Engineer: An arginine on one of the target's strands meets two helices and a loop of the binder. The target is a LysR family transcriptional regulator from Gammaproteobacteria: MENYSRANTGIDLNLIPVFIEIVRCGSMAKASVRLEMSRPAVSLALKRFNQLFDEPLFIRKGLYLEPTKKALELTHSLEQLMADIHHNIGAVNAEAEMV

The starting minibinder has 94 residues: SRKEVEELIEELGDVVMNAFLWLIMEAGMPDEEALRRREELFRALKKLIRENGEVAREVRRVIRKYENAEDTIENLVRFLSELFEVAKKYGGLQ

This is the structural model for those sequences.
């Protein structure tokens, strides 16, 4: 087993798009349709993502979820980070093709 | 209408997902039990709603009864219990 090799963060980055989409849609069910994921998979992903933090990212409003201020701030930051990643990958590919 | 029925099914799926998520997180319900009961309830009611307009009306009434209820675990349990009662009444569950 690789004691030294990976998981410096321990974060499953595949959870990030799921979290973002739930915040965008306001609904796990709508997010599951947009992500083409099963409802159990979306619910599990959200539970796992919430476990990374020591405060709630969603509060209950009757039967519905409402993102906290921290969740909204995090979504904004993560959307920007994802955009920067895509931009940097695209820039490398465009430079390679122009040779 | 068919559109209204499908909109109800989508809303039902969402509020049932939310309710079981909160039971896991705040009441300590085991993950596997919550998943099993959520799928059992949702599949039964989805089928019944499509087959019987009275079930659709009963499910909508239960959702509206609890959508603005005080945010307590007891109200989540009551909400789910009433939905299970509807499913049992119309032959969707044991």
């Amino acid at each position: 087993m690789e004691n030294y090799s990976r998981a410096n963060t321990g974060i499953d980055l595949n959870l990030i798009p799921v979290f973002i989409e739930i915040v965008r849609c306001g609904s796990m069910a709508k997010a599951s349709v947009r992500l083409e994921m099963s409802r159990p998979a979306v619910s599990l992903a959200l539970k796992r993502f919430n476990q990374l933090f020591d405060e709630p990212l969603f509060i209950r409003k009757g039967l519905y979820l409402e993102p906290t201020k921290k969740a909204l701030e995090l979504t904004h930051s993560l959307e920007q980070l994802m955009a920067d990643i895509h931009h940097n990958i695209g820039a490398v590919n465009a430079e390679a093709e122009m040779v | 209408s068919r559109k209204e029925v499908e909109e109800l099914i989508e809303e039902l799926g969402d509020v049932v997902m939310n309710a079981f998520l909160w039971l896991i997180m705040e009441a300590g319900m085991p993950d596997e039990e919550a998943l099993r009961r959520r799928e059992e309830l949702f599949r039964a009611l989805k089928k019944l709603i499509r087959e019987n307009g009275e079930v659709a009306r009963e499910v909508r009434r239960v959702i509206r009864k609890y959508e603005n209820a005080e945010d307590t675990i007891e109200n989540l349990v009551r909400f789910l219990s009433e939905l299970f009662e509807v499913a049992k009444k119309y032959g969707g569950l044991q």

Analyst: That arginine is target R60. The binder's first helix supplies most of the interface, reaching from there to target M28, R39 and K47. All structures and binding outcomes here are computed, not measured.

Engineer: Is E11K+L21F in the binder bad news for binding?

Analyst: No, predicted binding rises sharply, making this the baseline. Both replacements sit in helix 1. F21 keeps leucine's contacts with target M28 and K47 and adds L46 and L65, suggesting that the ring fills a hydrophobic patch better. K11 loses the hydrogen bond to target Y64. This design alone cannot divide the credit.

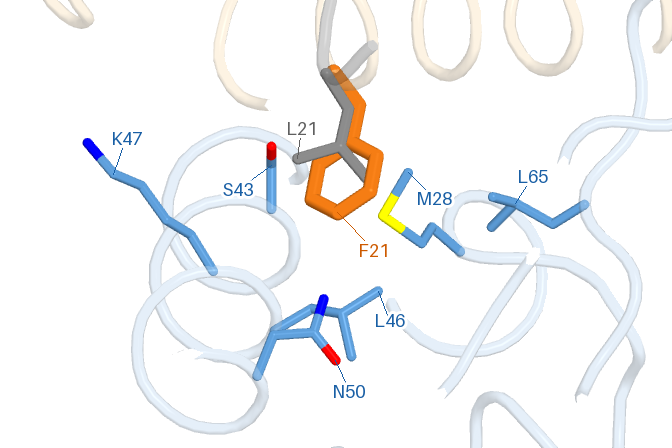
L21F near target M28, L46, K47 and L65, with the old side chain gray, the new one orange and target residues blue. Only one of the repeated predictions is pictured each time, with dashes for its possible hydrogen bonds; the text goes by what most predictions agree on, which may be fewer bonds.

Engineer: Would I63L+I73M bind less well than the baseline?

Analyst: Yes, less well in the prediction. Binder position 63, in helix 3, only grazes target L63 either way, while position 73, in helix 4, loses most of its contact with target R60. Binder Y66 also leaves target L63. Looser packing may outweigh a new backbone hydrogen bond from binder T72 to target R60.

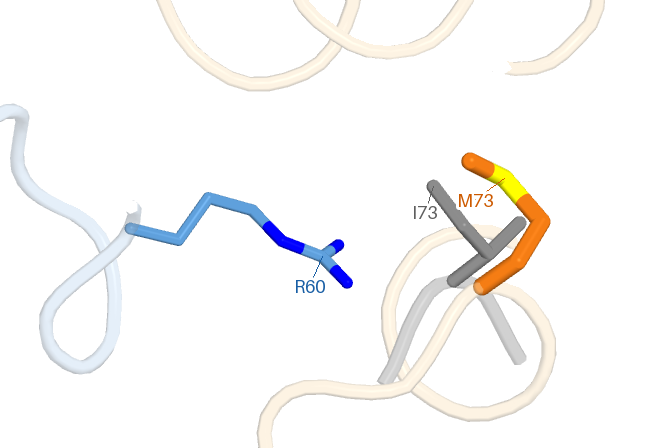
I73M beside target R60.

Engineer: Weaker or stronger with K11E?

Analyst: Neither, as modelled. Glutamate restores the hydrogen bond to target Y64 without apparent benefit, which points to L21F as the source of the earlier gain. K11 stays.

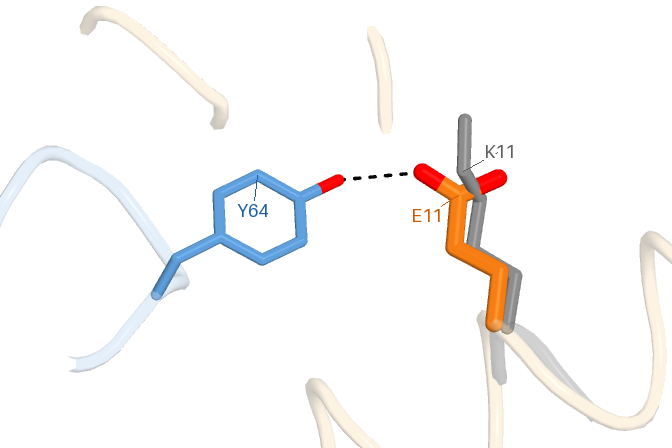
K11E beside target Y64.

Engineer: Describe the change in predicted affinity with M17S.

Analyst: It falls. This helix 1 methionine lies against target M28, A29, R39, V42 and S43. Serine just brushes M28 and R39, and is probably too short to cover that surface.

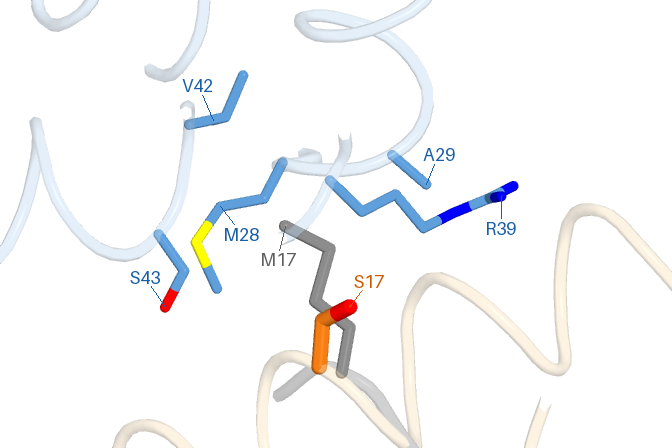
M17S among target M28, A29, R39, V42 and S43.

Engineer: Is M25H bad news?

Analyst: Yes, predicted binding suffers badly. Further along helix 1, methionine rests against target K47 and N50, whereas histidine hardly reaches N50. A flexible, nonpolar chain probably follows the lysine's hydrocarbon stem better than a polar ring does.

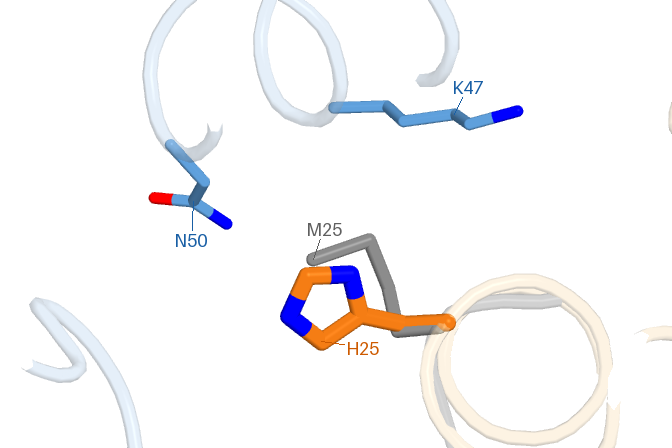
M25H near target K47 and N50.

Engineer: Would F21N bind less well than the baseline?

Analyst: Yes, predicted binding is far weaker. Phenylalanine contacts target M28, L46, K47 and L65, but the asparagine design cannot be placed reliably, so its contacts are unknown. A small polar amide presumably suits this greasy patch poorly.

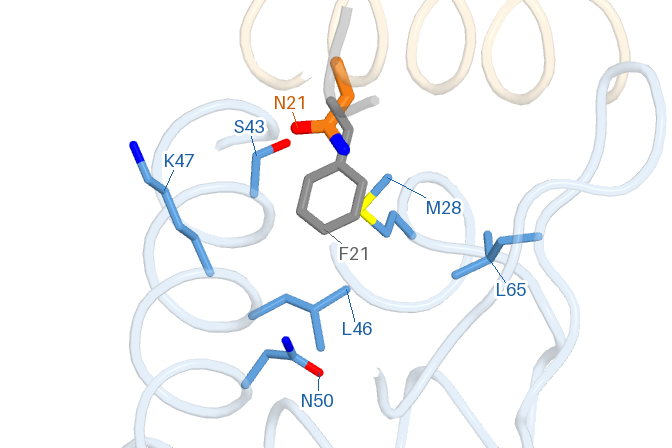
F21N with target M28, L46, K47 and L65.

Engineer: Weaker or stronger with N18F?

Analyst: Much weaker, by prediction. This helix 1 asparagine hydrogen-bonds to the backbone of target L63. Phenylalanine trades that bond for packing against target R60, L63, Y64 and L65, and binder V15 loses target Y64. The added bulk apparently cannot substitute for a well-placed polar bond.

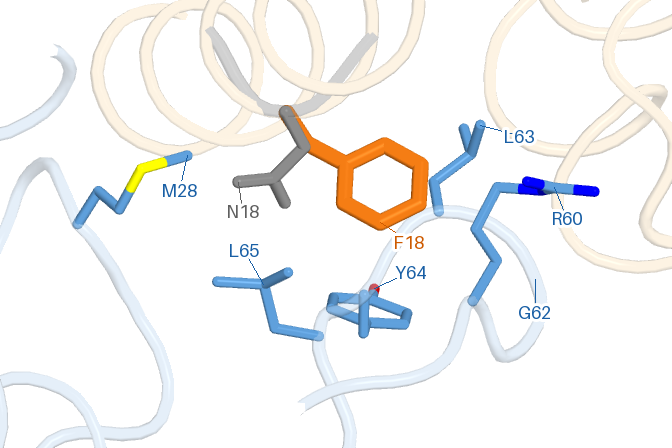
N18F near target R60, L63, Y64 and L65.

Engineer: How does predicted affinity change with R38Q?

Analyst: It rises, and Q38 joins the baseline. Both side chains only skim target R39 and P40 from helix 2, with glutamine also near S43. However, binder E39 now settles against target R39 and P40, and binder F42 against target R39. Removing a positive charge near that arginine may let these neighbours close in.

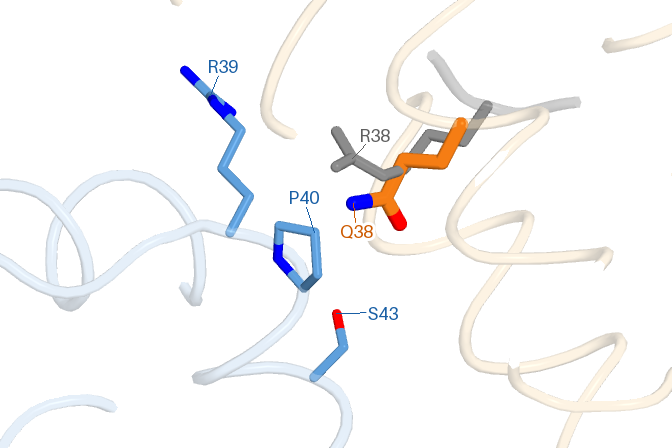
R38Q near target R39, P40 and S43.

Engineer: Does Q38R+L76A spell trouble?

Analyst: Yes, computed binding drops steeply. The contacts just gained by binder E39 and F42 disappear, and alanine in helix 4 loses leucine's packing against target R60. The drop exceeds what undoing R38Q would suggest, so L76 probably contributes too.

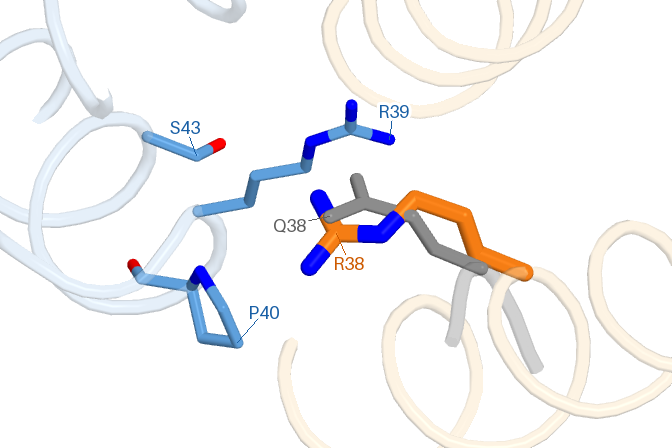
Q38R near target R39, P40 and S43.

Engineer: Would V15Y+Q38S bind less well than the baseline?

Analyst: No, it is predicted to bind about as well. In helix 1, Y15 keeps valine's contacts with target L63 and Y64 and adds a hydrogen bond to Y64. S38 only grazes target R39. Avoiding arginine there may matter more than having glutamine, though the replacements could offset each other. Neither is kept.

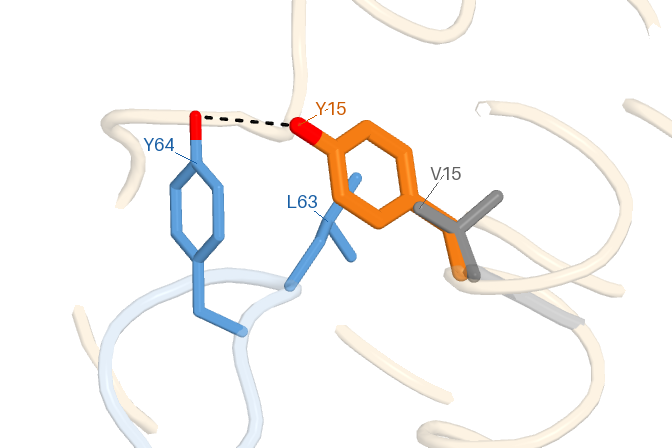
V15Y beside target L63 and Y64.

Engineer: Weaker or stronger with W22L?

Analyst: Neither, in the prediction. From helix 1, tryptophan spans target F58, I59, R60 and L65, while leucine retains only R60 and L65. Target R60 loses its salt bridge with binder E26 but gains a backbone hydrogen bond from binder T72. A smaller hydrophobic residue seems sufficient, though W22 stays.

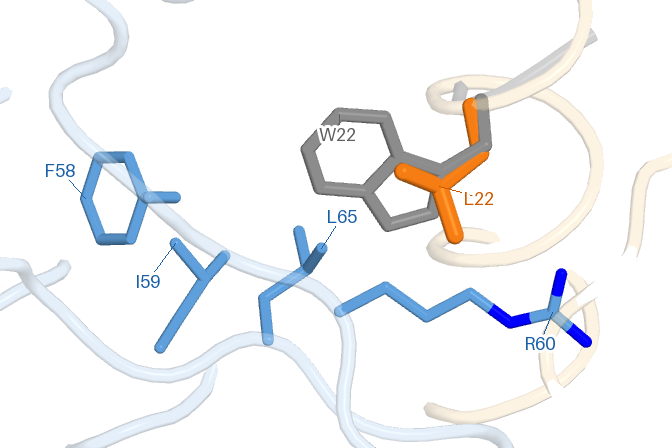
W22L against target F58, I59, R60 and L65.

Engineer: Describe what D71W does to predicted affinity.

Analyst: It falls. This loop aspartate forms a salt bridge with target R60. Tryptophan still touches the arginine but cannot pair with its charge, and binder L76 loses contact with it too. Either loss could be responsible.

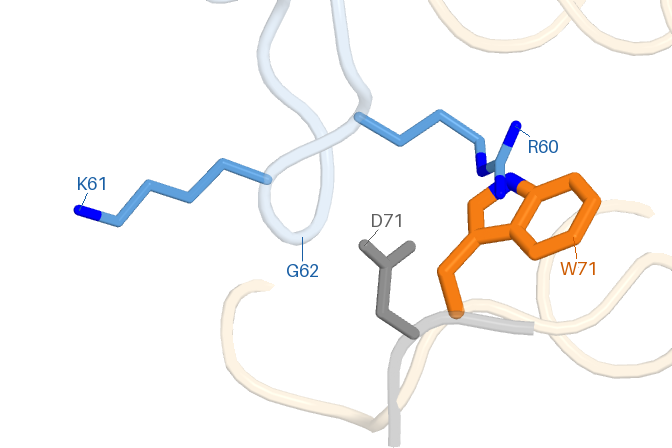
D71W near target R60, K61 and G62.

Engineer: Is G13P bad news for binding?

Analyst: No, the predicted effect is neutral. Glycine lightly touches target A29, and proline also brushes R39. Binder K11 gains a hydrogen bond to target Y64, while binder M17 loses target V42. Proline usually strains helices, and the contacts don't explain why helix 1 tolerates it. G13 stays.

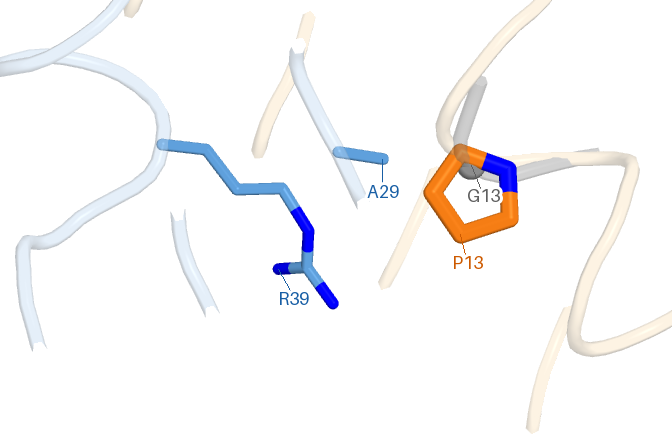
G13P near target A29 and R39.

Engineer: Would D14N bind less well than the baseline?

Analyst: No, about as well, as modelled. This helix 1 aspartate hydrogen-bonds to target S27 and rests on A29. Asparagine keeps the S27 bond and adds one to the backbone of target M28, so the charge seems dispensable. The baseline stands.

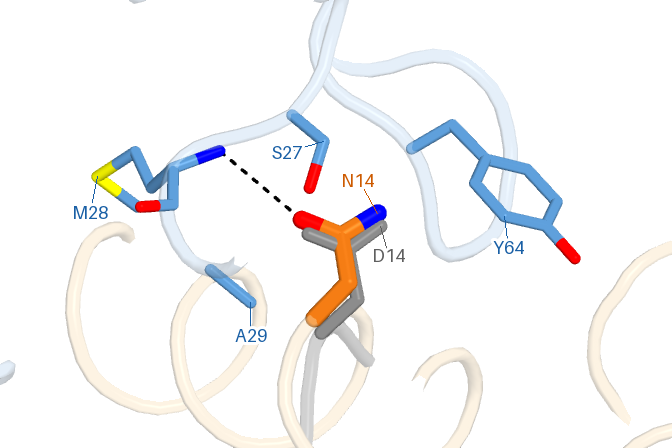
D14N near target S27, M28, A29 and Y64.

Engineer: And D14Q, weaker or stronger?

Analyst: Neither, by prediction. Glutamine gives up the hydrogen bond and instead lies against target S27 and Y64, while binder E10 gains a salt bridge with target K30. These changes may balance out, and D14 remains.

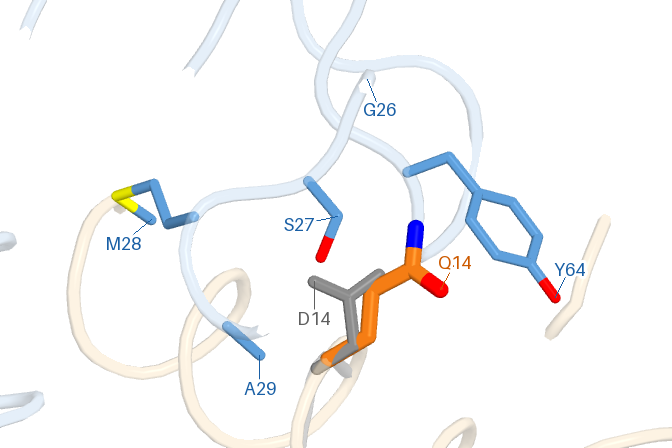
D14Q near target S27, M28, A29 and Y64.

Engineer: What happens to predicted affinity with E10Y+M17I?

Analyst: It falls. Isoleucine keeps target M28 and R39 but exchanges A29 and V42 for S43, and binder E39 loses target R39 and P40. In the same helix, Y10 swaps a faint contact with target K30 for equally faint ones with A29, V33 and R39. Branched isoleucine may fit less well than methionine, but its effect is not isolated.

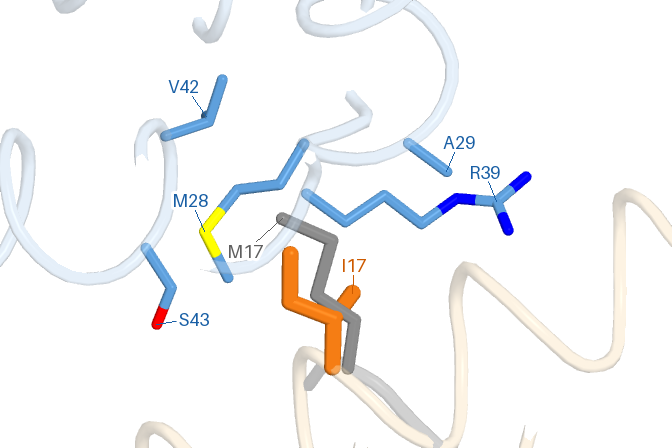
M17I among target M28, A29, R39, V42 and S43.

Engineer: Is E10V bad news?

Analyst: No, predicted binding holds steady. Valine leans on target K30, which glutamate scarcely reaches, and binder D14 gains a hydrogen bond to the backbone of target A29. These contacts bring no evident advantage, so E10 stays.

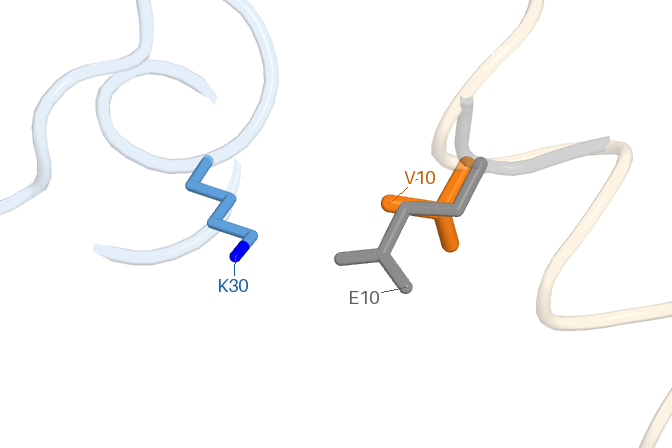
E10V beside target K30.

Engineer: Which design is best overall?

Analyst: The one carrying E11K+L21F+R38Q, which has a confidently modelled interface and is predicted to bind far better than the start: SRKEVEELIEKLGDVVMNAFFWLIMEAGMPDEEALRRQEELFRALKKLIRENGEVAREVRRVIRKYENAEDTIENLVRFLSELFEVAKKYGGLQ

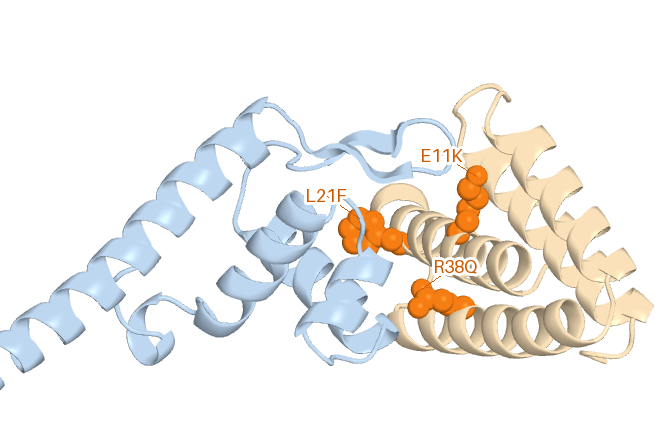
The final complex, with the target pale blue, the binder pale orange and the side chains changed by E11K+L21F+R38Q as orange spheres.

Engineer: So what does this target want from a binder?

Analyst: The predictions favor substantial nonpolar side chains along helix 1: methionine at 17 against target M28 and R39, phenylalanine at 21 against target M28, L46 and L65, and methionine at 25 along target K47. Among them, they favor a small amide, N18, bonded to the target's L63 backbone. Target R60 appears best served by a negative charge at binder position 71 and leucine packing from 76, while binder position 38 does well with a neutral polar residue.

Binder positions 10, 11, 13, 14 and 22 each tolerate at least one replacement. The predictions argue against small or polar residues at 17, 21 and 25, bulky rings in place of the polar contacts at 18 and 71, and an arginine facing target R39.